# Editing a minibinder against an AraC family regulator

A lone cysteine sits among the hydrophobic side chains of this binding site, which spans helices and loops of a bacterial AraC family transcriptional regulator.

The target sequence: MSNQFKVSKLWAQRLQEHHISLPAVLRRAGLPAGFFQQEKIYVTTAELFALWRAVGETSGDPVIGLKLGAEARLERYDPAAIAAVCSRSFRDAVQRIAFYKQLSCPEEIRIRTGRDETSVEFAFIQAEGDEPDVLVDICLSWIFSIGHRGTDGSIKPLRVELTRPVRHRELLEAHFGSRVRFKADRNVLVFRSSDLDRPFITHNPELLKVVGAQLETEVQARNASSDIGEQVKHTLRHSLAGRRPTLQHVAKDLHLSVRTLQRRLTDAGITFQQLVEETRRELAHHYLKQNAVELNEAAYLLGYEDANSFFRAFNVWEGTSPGEWRTQHRTPEMSARPSTQHHRRRHLTNRR

The starting minibinder, 88 residues long: MKKKKKKKSKKRRRLIKLLLEAFKKVLETDDDGDDDDDDVDDMLDLFEPAINGMSEPSLEIFAFYFVNNPSKSQLIEFLRAVAERRRR

Computed backbone of the complex, before any changes:
């Protein structure tokens, strides 16, 4: 239902401008020859991933995703990009992008604000581990380019973290202007917190209202074909960290009155508390698979006031503690095969 | 805070001129039988200060969007947003 994503016909032109053969891409992706000739293009997650994997394989350019995401030409901006650059600040822009992204990509974008640093995390929670590097690069580069344009080039990440193995470090670092860490637990852009709140020089609240209304209509039309439960869970995935979830906040984010939201939940036979619990459970699994997320931090990211409340809830859900669950479900770093010549992760003990 | 020089001034003037021309064209194309100058003047009284109040980067994005996607209904929505903001 809500697993259908819109693909812009403009991608055909952009791929051709980069000398990428559309027939070769379509053949490698297992997509029909007339795929880009359709009036409206909708794909499943699997088809979307196959498309972008085929682009990477056909291109031969190791940073093609970064180039495709870094669109500077205004005539190539879709309404979401226009709304983003018209935003008040980079933080506002990222929040808008996270909301509108549901139309085109199964990517979840979450902001984690610390005192000095703010992380913008890019995760494919419902398809975790299957996302192609090209698509990840497009997503990161697009967010980076919005911030770059809105601040006249004054924002760059403090660092970039990628889950993939070490590849093309110099090219990636040149693009972002910062260090890139590989084999990380998550794909993330880390910024100075104050940079997220820099005013956009492209801020235009009146144009934002016009373009935003168009995008809201599209989101509502898509959501009319999905149940209210999925709309609420989507909103919660972007708003749980550091806050107790309330029906009032979710209703505001969905542009509904509290009464209307309650009525729709009742008609669907579900409660707000059930949706909060389901969302927390799903995100808990995601966070617990990340070695860098401490158990207390997971509780915070899920909107619990204290870790013990999280631990009790998790034991009810899974029948085991979060720590035990993590141990049972932690997979080793991806390794093509066991190595008998053992690399020494730690051949010098005084560094660590 | 930094000030741009004469080149910024020239580009800004060109963008405003383009926008004013597009504004008049949009109003004439859709509703050519209506020559009520008061309605056009009232809309211009909202439009012109709004575009003159934009930063040059914001004006560039607005000009590109509006000139390349001319729509009387979107122009009216923009003017409503301008009017609402003025009242706050």
């Amino acid at each position: 239902m809500s697993n259908q994503f819109k693909v812009s016909k403009l991608w055909a032109q952009r791929l051709q401008e980069h000398h990428i053969s559309l027939p070769a891409v379509l053949r490698r992706a297992g997509l029909p020859a007339g795929f880009f000739q359709q009036e409206k293009i909708y794909v499943t997650t699997a088809e979307l991933f196959a498309l972008w994997r085929a682009v990477g394989e056909t291109s031969g350019d190791p940073v093609i995703g970064l180039k495709l995401g870094a669109e500077a030409r205004l005539e190539r901006y879709d309404p979401a990009a226009i709304a983003a650059v018209c935003s008040r600040s980079f933080r506002d822009a990222v929040q808008r992008i996270a909301f509108y992204k549901q139309l085109s990509c199964p990517e979840e974008i979450r902001i984690r604000t610390g005192r000095d640093e703010t992380s913008v995390e890019f995760a494919f929670i419902q398809a975790e581990g299957d996302e192609p590097d090209v698509l990840v690069d497009i997503c990161l580069s697009w967010i980076f380019s919005i911030g770059h344009r809105g601040t006249d080039g004054s924002i760059k990440p403090l660092r970039v973290e990628l889950t993939r193995p070490v590849r093309h470090r110099e090219l990636l670092e040149a693009h972002f202007g910062s260090r890139v860490r590989f084999k990380a637990d998550r794909n993330v852009l880390v910024f100075r917190s104050s940079d997220l709140d820099r005013p956009f020089i492209t801020h235009n609240p009146e144009l934002l209202k016009v373009v935003g209304a168009q995008l809201e209509t599209e989101v509502q039309a898509r959501n009319a074909s999905s149940d209210i439960g999925e709309q609420v869970k989507h909103t919660l995935r972007h708003s749980l960290a550091g806050r107790r979830p309330t029906l009032q906040h979710v209703a505001k984010d969905l542009h509904l009155s509290v009464r209307t939201l309650q009525r729709r939940l009742t008609d669907a036979g579900i409660t707000f508390q059930q949706l909060v619990e389901e969302t927390r459970r799903e995100l808990a699994h995601h966070y617990l698979k990340q070695n860098a997320v401490e158990l207390n931090e997971a509780a915070y990211l899920l909107g619990y006031e204290d870790a013990n409340s999280f631990f009790r809830a998790f034991n009810v859900w899974e029948g085991t503690s979060p720590g035990e669950w993590r141990t049972q479900h932690r997979t080793p770093e991806m390794s093509a095969r066991p190595s008998t010549q053992h690399h020494r992760r730690r051949h010098l003990t005084n560094r660590r | 805070m930094k000030k741009k020089k004469k080149k910024k001034s020239k580009k800004r003037r060109r963008l405003i001129k383009l926008l004013l021309e597009a504004f008049k064209k949009v109003l004439e194309t859709d509703d050519d039988g209506d020559d009520d100058d008061d309605d056009v003047d009232d809309m211009l009284d909202l439009f012109e200060p709004a575009i003159n109040g934009m930063s040059e980067p914001s004006l560039e994005i607005f000009a590109f969007y509006f000139v390349n996607n001319p729509s009387k209904s979107q122009l009216i929505e923009f003017l409503r947003a301008v009017a609402e903001r003025r009242r706050r």

Every structure and binding outcome here is computed, and none has been tested experimentally. The binder meets the target mainly through its third and fourth helices. Each round edits the baseline, meaning the best design so far.

## Round 1: Q74W and F78L

Q: Which is predicted to bind more tightly, the Q74W/F78L variant or the baseline?

A: The baseline, by far. On binder helix 4, Trp74 touches target Val210 as glutamine did, and Leu78 adds Val210 to phenylalanine's contact with target Glu206. However, binder Ala81 and Val82 lose Glu206 while Arg85 leans onto it, suggesting that the helix sits differently.

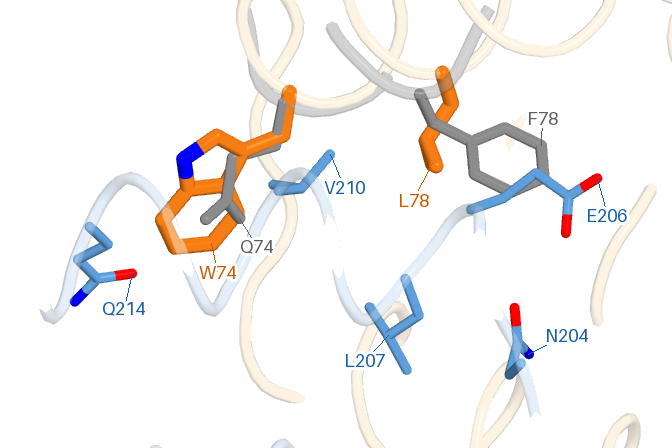
Q74W and F78L, with old side chains gray, new ones orange, and target residues including Glu206 and Val210 blue. These views use one predicted model apiece and draw its polar contacts as dashes; only those that persist from model to model count as bonds in the text.

## Round 2: I61E and F64Y

Q: In the model, do I61E and F64Y tighten or loosen the complex?

A: They loosen it severely. On binder helix 3, Ile61 nestles among target Leu74, Ile82, Val85 and Thr202, while Phe64 lies against target Leu74 and Glu75. The variant cannot be placed reliably. Burying a charge in that greasy pocket is a likely cause, though neither edit is isolated.

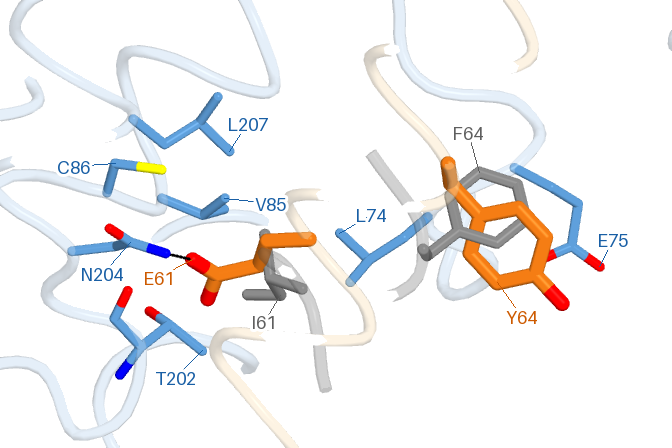
I61E and F64Y beside target Leu74, Glu75 and Val85.

## Round 3: F62H and F64A

Q: How do F62H and F64A affect predicted binding strength?

A: It decreases. His62 still meets target Leu207, and Ala64 keeps target Leu74 but loses Glu75. Despite gains elsewhere, binder Ser55, Pro57 and Ser58 shed contacts with the target loop at Ile201 and Thr202. Removing both phenylalanines may leave helix 3 less well seated.

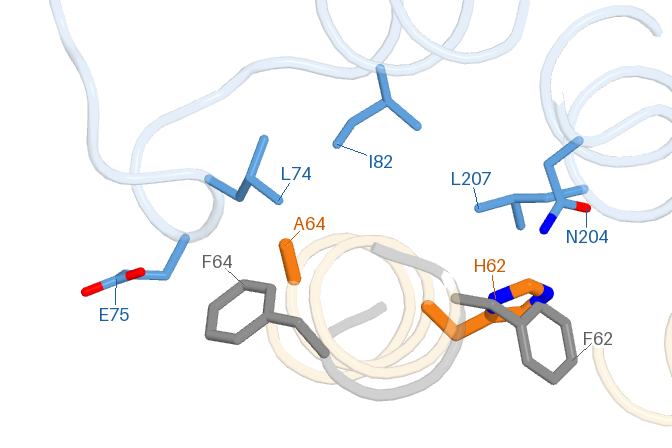
F62H and F64A with target Leu74, Glu75 and Leu207.

## Round 4: S58P and F78W

Q: Is the S58P/F78W pair expected to enhance affinity, reduce it or be neutral?

A: Roughly neutral, so the baseline stays. Pro58 gives up serine's hydrogen bond to the backbone of target His203, but bonds to Asn204 through its own backbone. The larger Trp78 reaches target Leu207 as well as Glu206. Gains and losses may cancel.

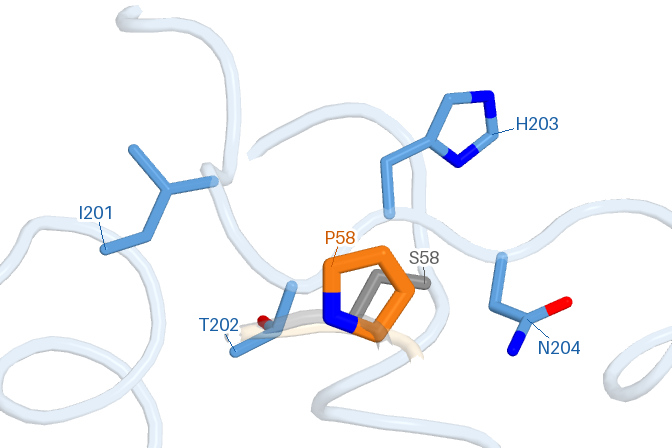
S58P beside target Thr202, His203 and Asn204.

## Round 5: I61L and R85D

Q: Is the I61L/R85D variant predicted to improve on the baseline?

A: No, it is a step backward. Leu61 retains only target Leu74 from isoleucine's pocket, and the hold on the target loop slackens. On helix 4, Asp85 replaces arginine's salt bridge to target Glu206 with a nearby negative charge, which probably repels it.

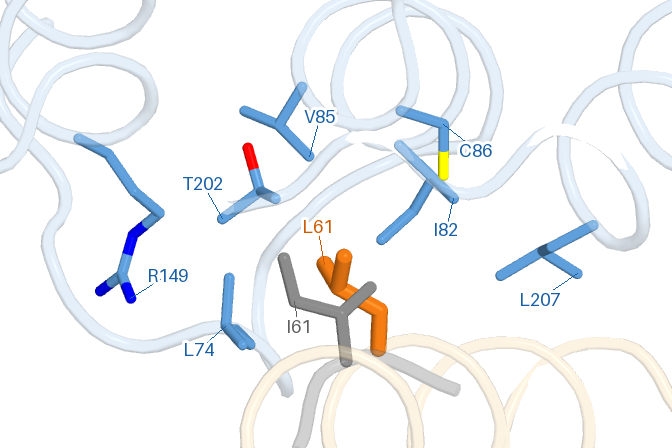
I61L with target Leu74, Ile82, Val85 and Thr202.

## Round 6: I61L and F64A

Q: Is modelled binding preserved with I61L and F64A?

A: Essentially yes, though neither edit is kept. Leu61 now touches target Leu74, Ile82 and Val85, trading Thr202 for the site's cysteine, Cys86. Ala64 again holds only Leu74. Since both edits are tolerated here, their earlier partners, R85D and F62H, look more suspect.

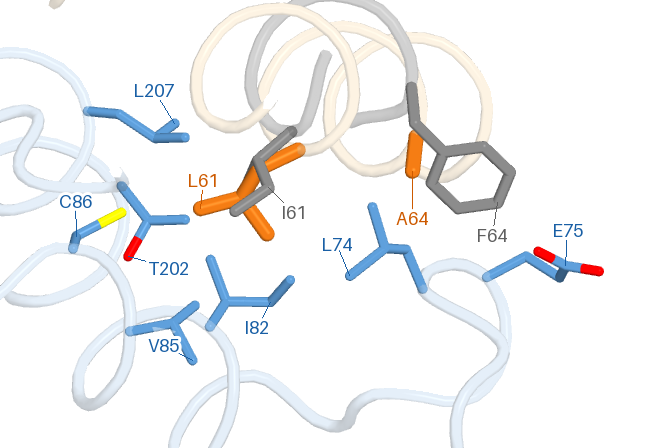
I61L and F64A near target Leu74, Glu75 and Cys86.

## Round 7: I61V and E84R

Q: Between the I61V/E84R variant and the baseline, which has the tighter computed binding?

A: The variant, which becomes the baseline. The smaller Val61 keeps all of isoleucine's partners, and binder Ser58 shifts a hydrogen bond from target Asn204 to the Ile201 backbone. Arg84 swaps a salt bridge with target Lys209 for a like-charge pairing, normally a penalty. The contacts don't readily explain the gain.

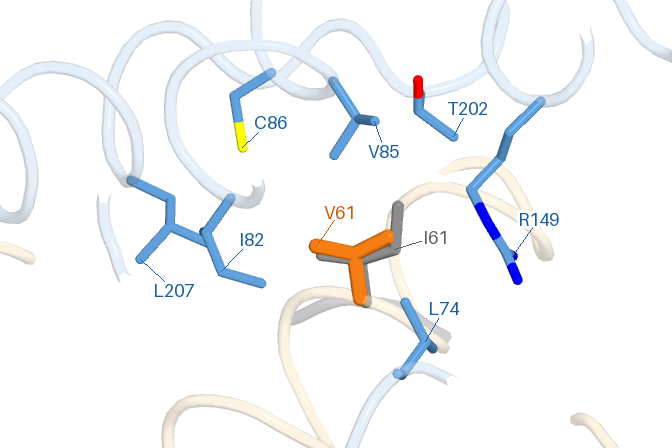
I61V among target Leu74, Ile82, Val85 and Thr202.

## Round 8: V61I and Q74Y

Q: Do V61I and Q74Y make the modelled complex tighter or looser?

A: Much looser. Ile61 touches the same pocket residues as valine, but binder Ser58 loses its bond to target Ile201. Tyr74 stays against target Val210 without glutamine's hydrogen bond to Gln214. Either loss could contribute.

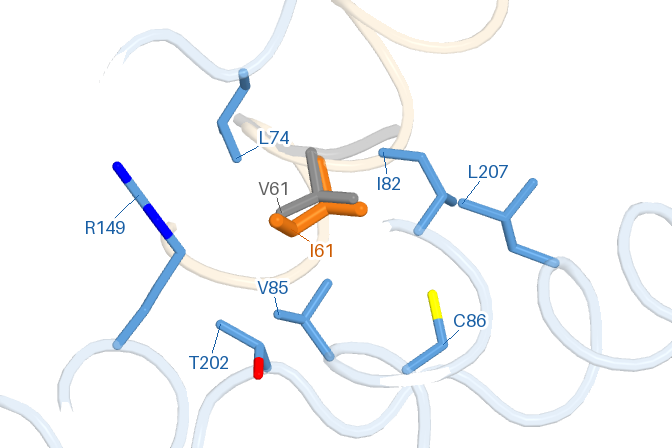
V61I among target Leu74, Ile82, Val85 and Thr202.

## Round 9: T29S and Q74Y

Q: What do T29S and Q74Y do to expected binding strength?

A: They lower it. Position 29, on binder helix 1, makes no lasting target contact with either side chain. Tyr74 rests against target Val210 and Gln214, which may not repay glutamine's lost hydrogen bond in this setting. An indirect effect of Ser29 is also possible.

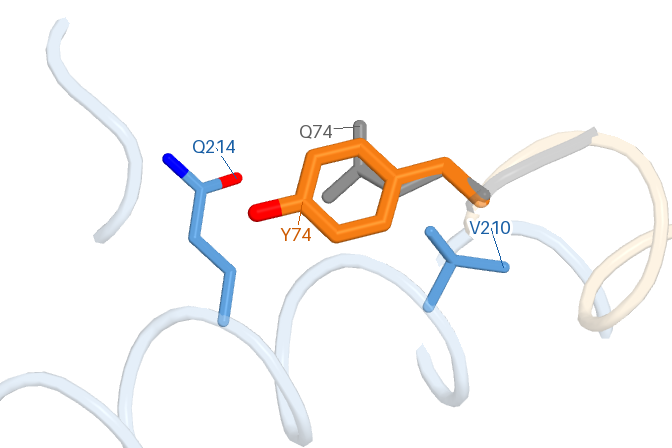
Q74Y beside target Val210 and Gln214.

## Round 10: Y65I and E77L

Q: In the prediction, is Y65I with E77L affinity-enhancing, affinity-reducing or neutral?

A: Strongly affinity-reducing. In the baseline, binder Tyr65 spans target Ile82, Leu207 and Val211 and hydrogen bonds to Gln214, while binder Glu77 touches Val210. The variant yields no trustworthy arrangement. Isoleucine lacks tyrosine's reach and hydroxyl, a plausible but unproven cause.

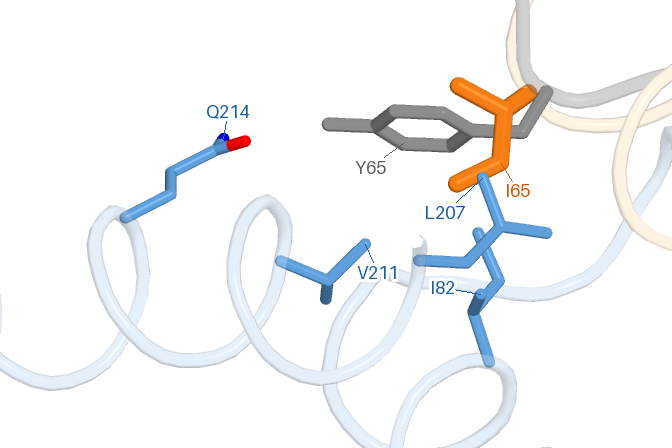
Y65I with target Ile82, Leu207, Val211 and Gln214.

## Round 11: V61I and V67K

Q: Does the model favor V61I with V67K over the baseline?

A: No, it is a large step backward. Neither valine nor lysine at binder position 67 steadily engages the target. Ile61 keeps the pocket contacts, but binder Ser58 trades its bonds to the target's Ile201 and His203 backbone for Asn204. As in round 8, isoleucine's extra bulk may nudge helix 3.

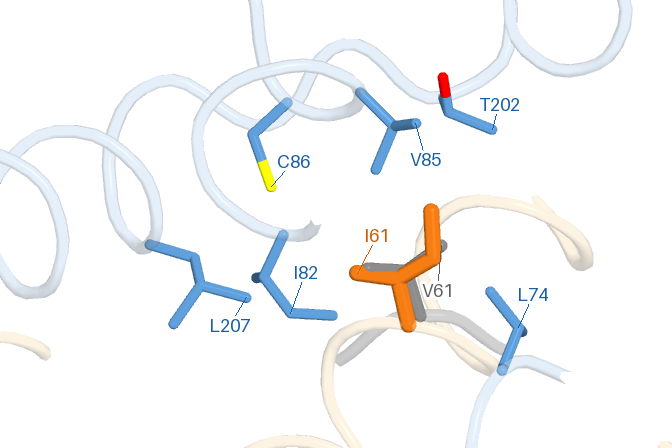
V61I near target Ile82, Val85 and Thr202.

## Round 12: S58Q and Q74Y

Q: Does predicted binding hold up with S58Q and Q74Y?

A: It holds and improves, and both edits join the baseline. Gln58 keeps serine's contact with target Thr202 and its bond to the His203 backbone, though not to Ile201. Tyr74 covers target Val210 and Gln214, and binder Phe78 gains Leu207. Tyrosine fared badly with other partners, so Gln58 or the combination probably makes the difference.

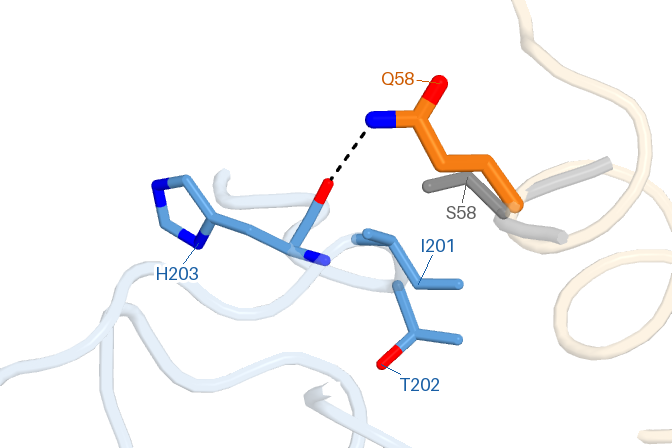
S58Q beside target Ile201, Thr202 and His203.

## Round 13: F62T and V82L

Q: Which binds more tightly in the model, the F62T/V82L variant or the baseline?

A: Neither; they look equivalent, and the baseline stands. Thr62 keeps phenylalanine's contact with target Leu207 and adds a hydrogen bond to Asn204. Perhaps offsetting that, Leu82 only grazes target Glu206, where valine sat snugly, and binder Gln58 slips off Thr202.

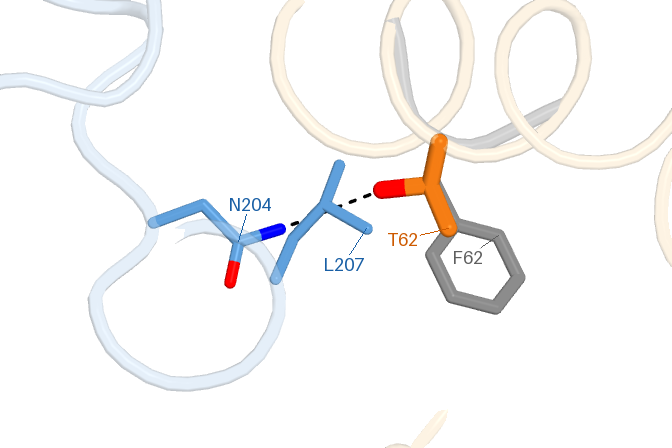
F62T with target Asn204 and Leu207.

## Round 14: Q58E and Y74A

Q: Do Q58E and Y74A tighten or loosen the computed complex?

A: They loosen it. Glu58 still touches target Thr202 but loses the His203 backbone bond, plausibly because a carboxylate cannot donate a hydrogen bond. Ala74 scarcely reaches target Val210 and leaves Gln214 altogether. Either edit could be responsible.

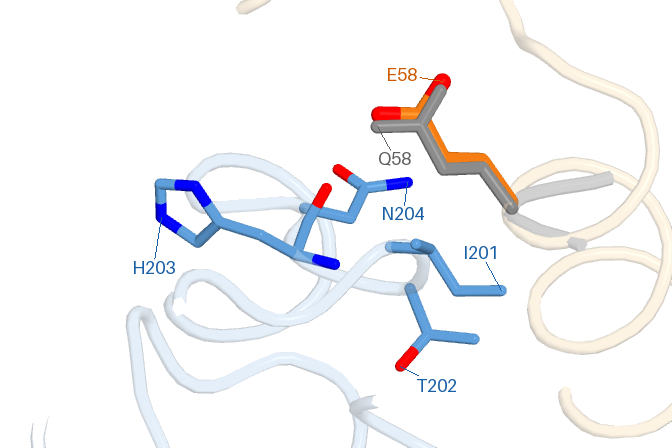
Q58E near target Thr202 and His203.

## Round 15: A50Q and E77L

Q: What is the predicted impact of A50Q and E77L on binding strength?

A: It increases, and both edits are kept. Position 50, on binder helix 2, has no consistent target contact before or after. Leu77 settles against target Val210, which glutamate only brushes in the baseline, and binder Phe78 joins it. Better hydrophobic cover is the likeliest reason, although Gln50 cannot be excluded. This also points to Y65I as the trouble in round 10.

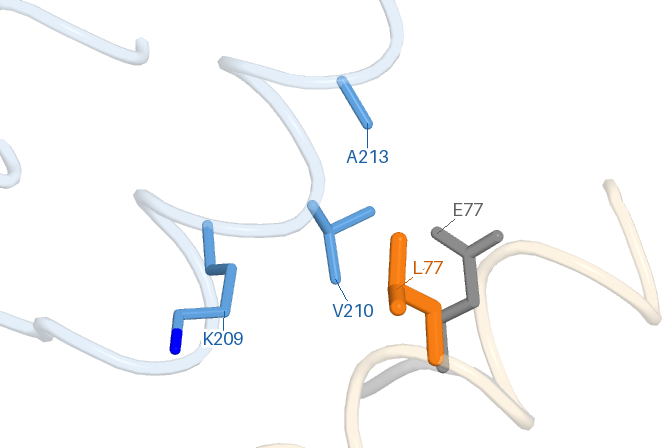
E77L beside target Lys209, Val210 and Ala213.

## The resulting design

The best design comes from round 15 and carries A50Q, S58Q, I61V, Q74Y, E77L and E84R. It is predicted to bind far better than the start, with a confidently modelled interface.

Its sequence: MKKKKKKKSKKRRRLIKLLLEAFKKVLETDDDGDDDDDDVDDMLDLFEPQINGMSEPQLEVFAFYFVNNPSKSYLILFLRAVARRRRR

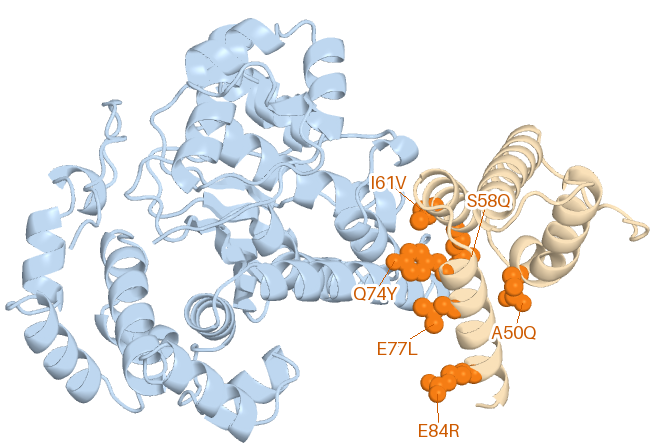
The final complex, with the target pale blue, the binder pale orange and the changed side chains as orange spheres.

## What this target wants

On binder helix 3, the predictions favor a compact hydrophobic residue at 61, with valine sitting among target Leu74, Ile82 and Val85. They favor keeping Tyr65, which reaches from Ile82 to Gln214, and a hydrogen bond donor such as glutamine at 58 for the target's His203 backbone. Binder positions 62 and 64 accept smaller residues in some combinations.

On helix 4, the models favor covering target Val210 with Leu77, Phe78 and Tyr74, though that tyrosine appears in an improvement only alongside Gln58. They also favor a positive Arg85 opposite target Glu206.

The changes to avoid, each seen only in paired edits, are acidic residues at binder positions 58, 61 and 85, loss of Tyr65, Trp74 together with Leu78, and a return from valine to isoleucine at 61.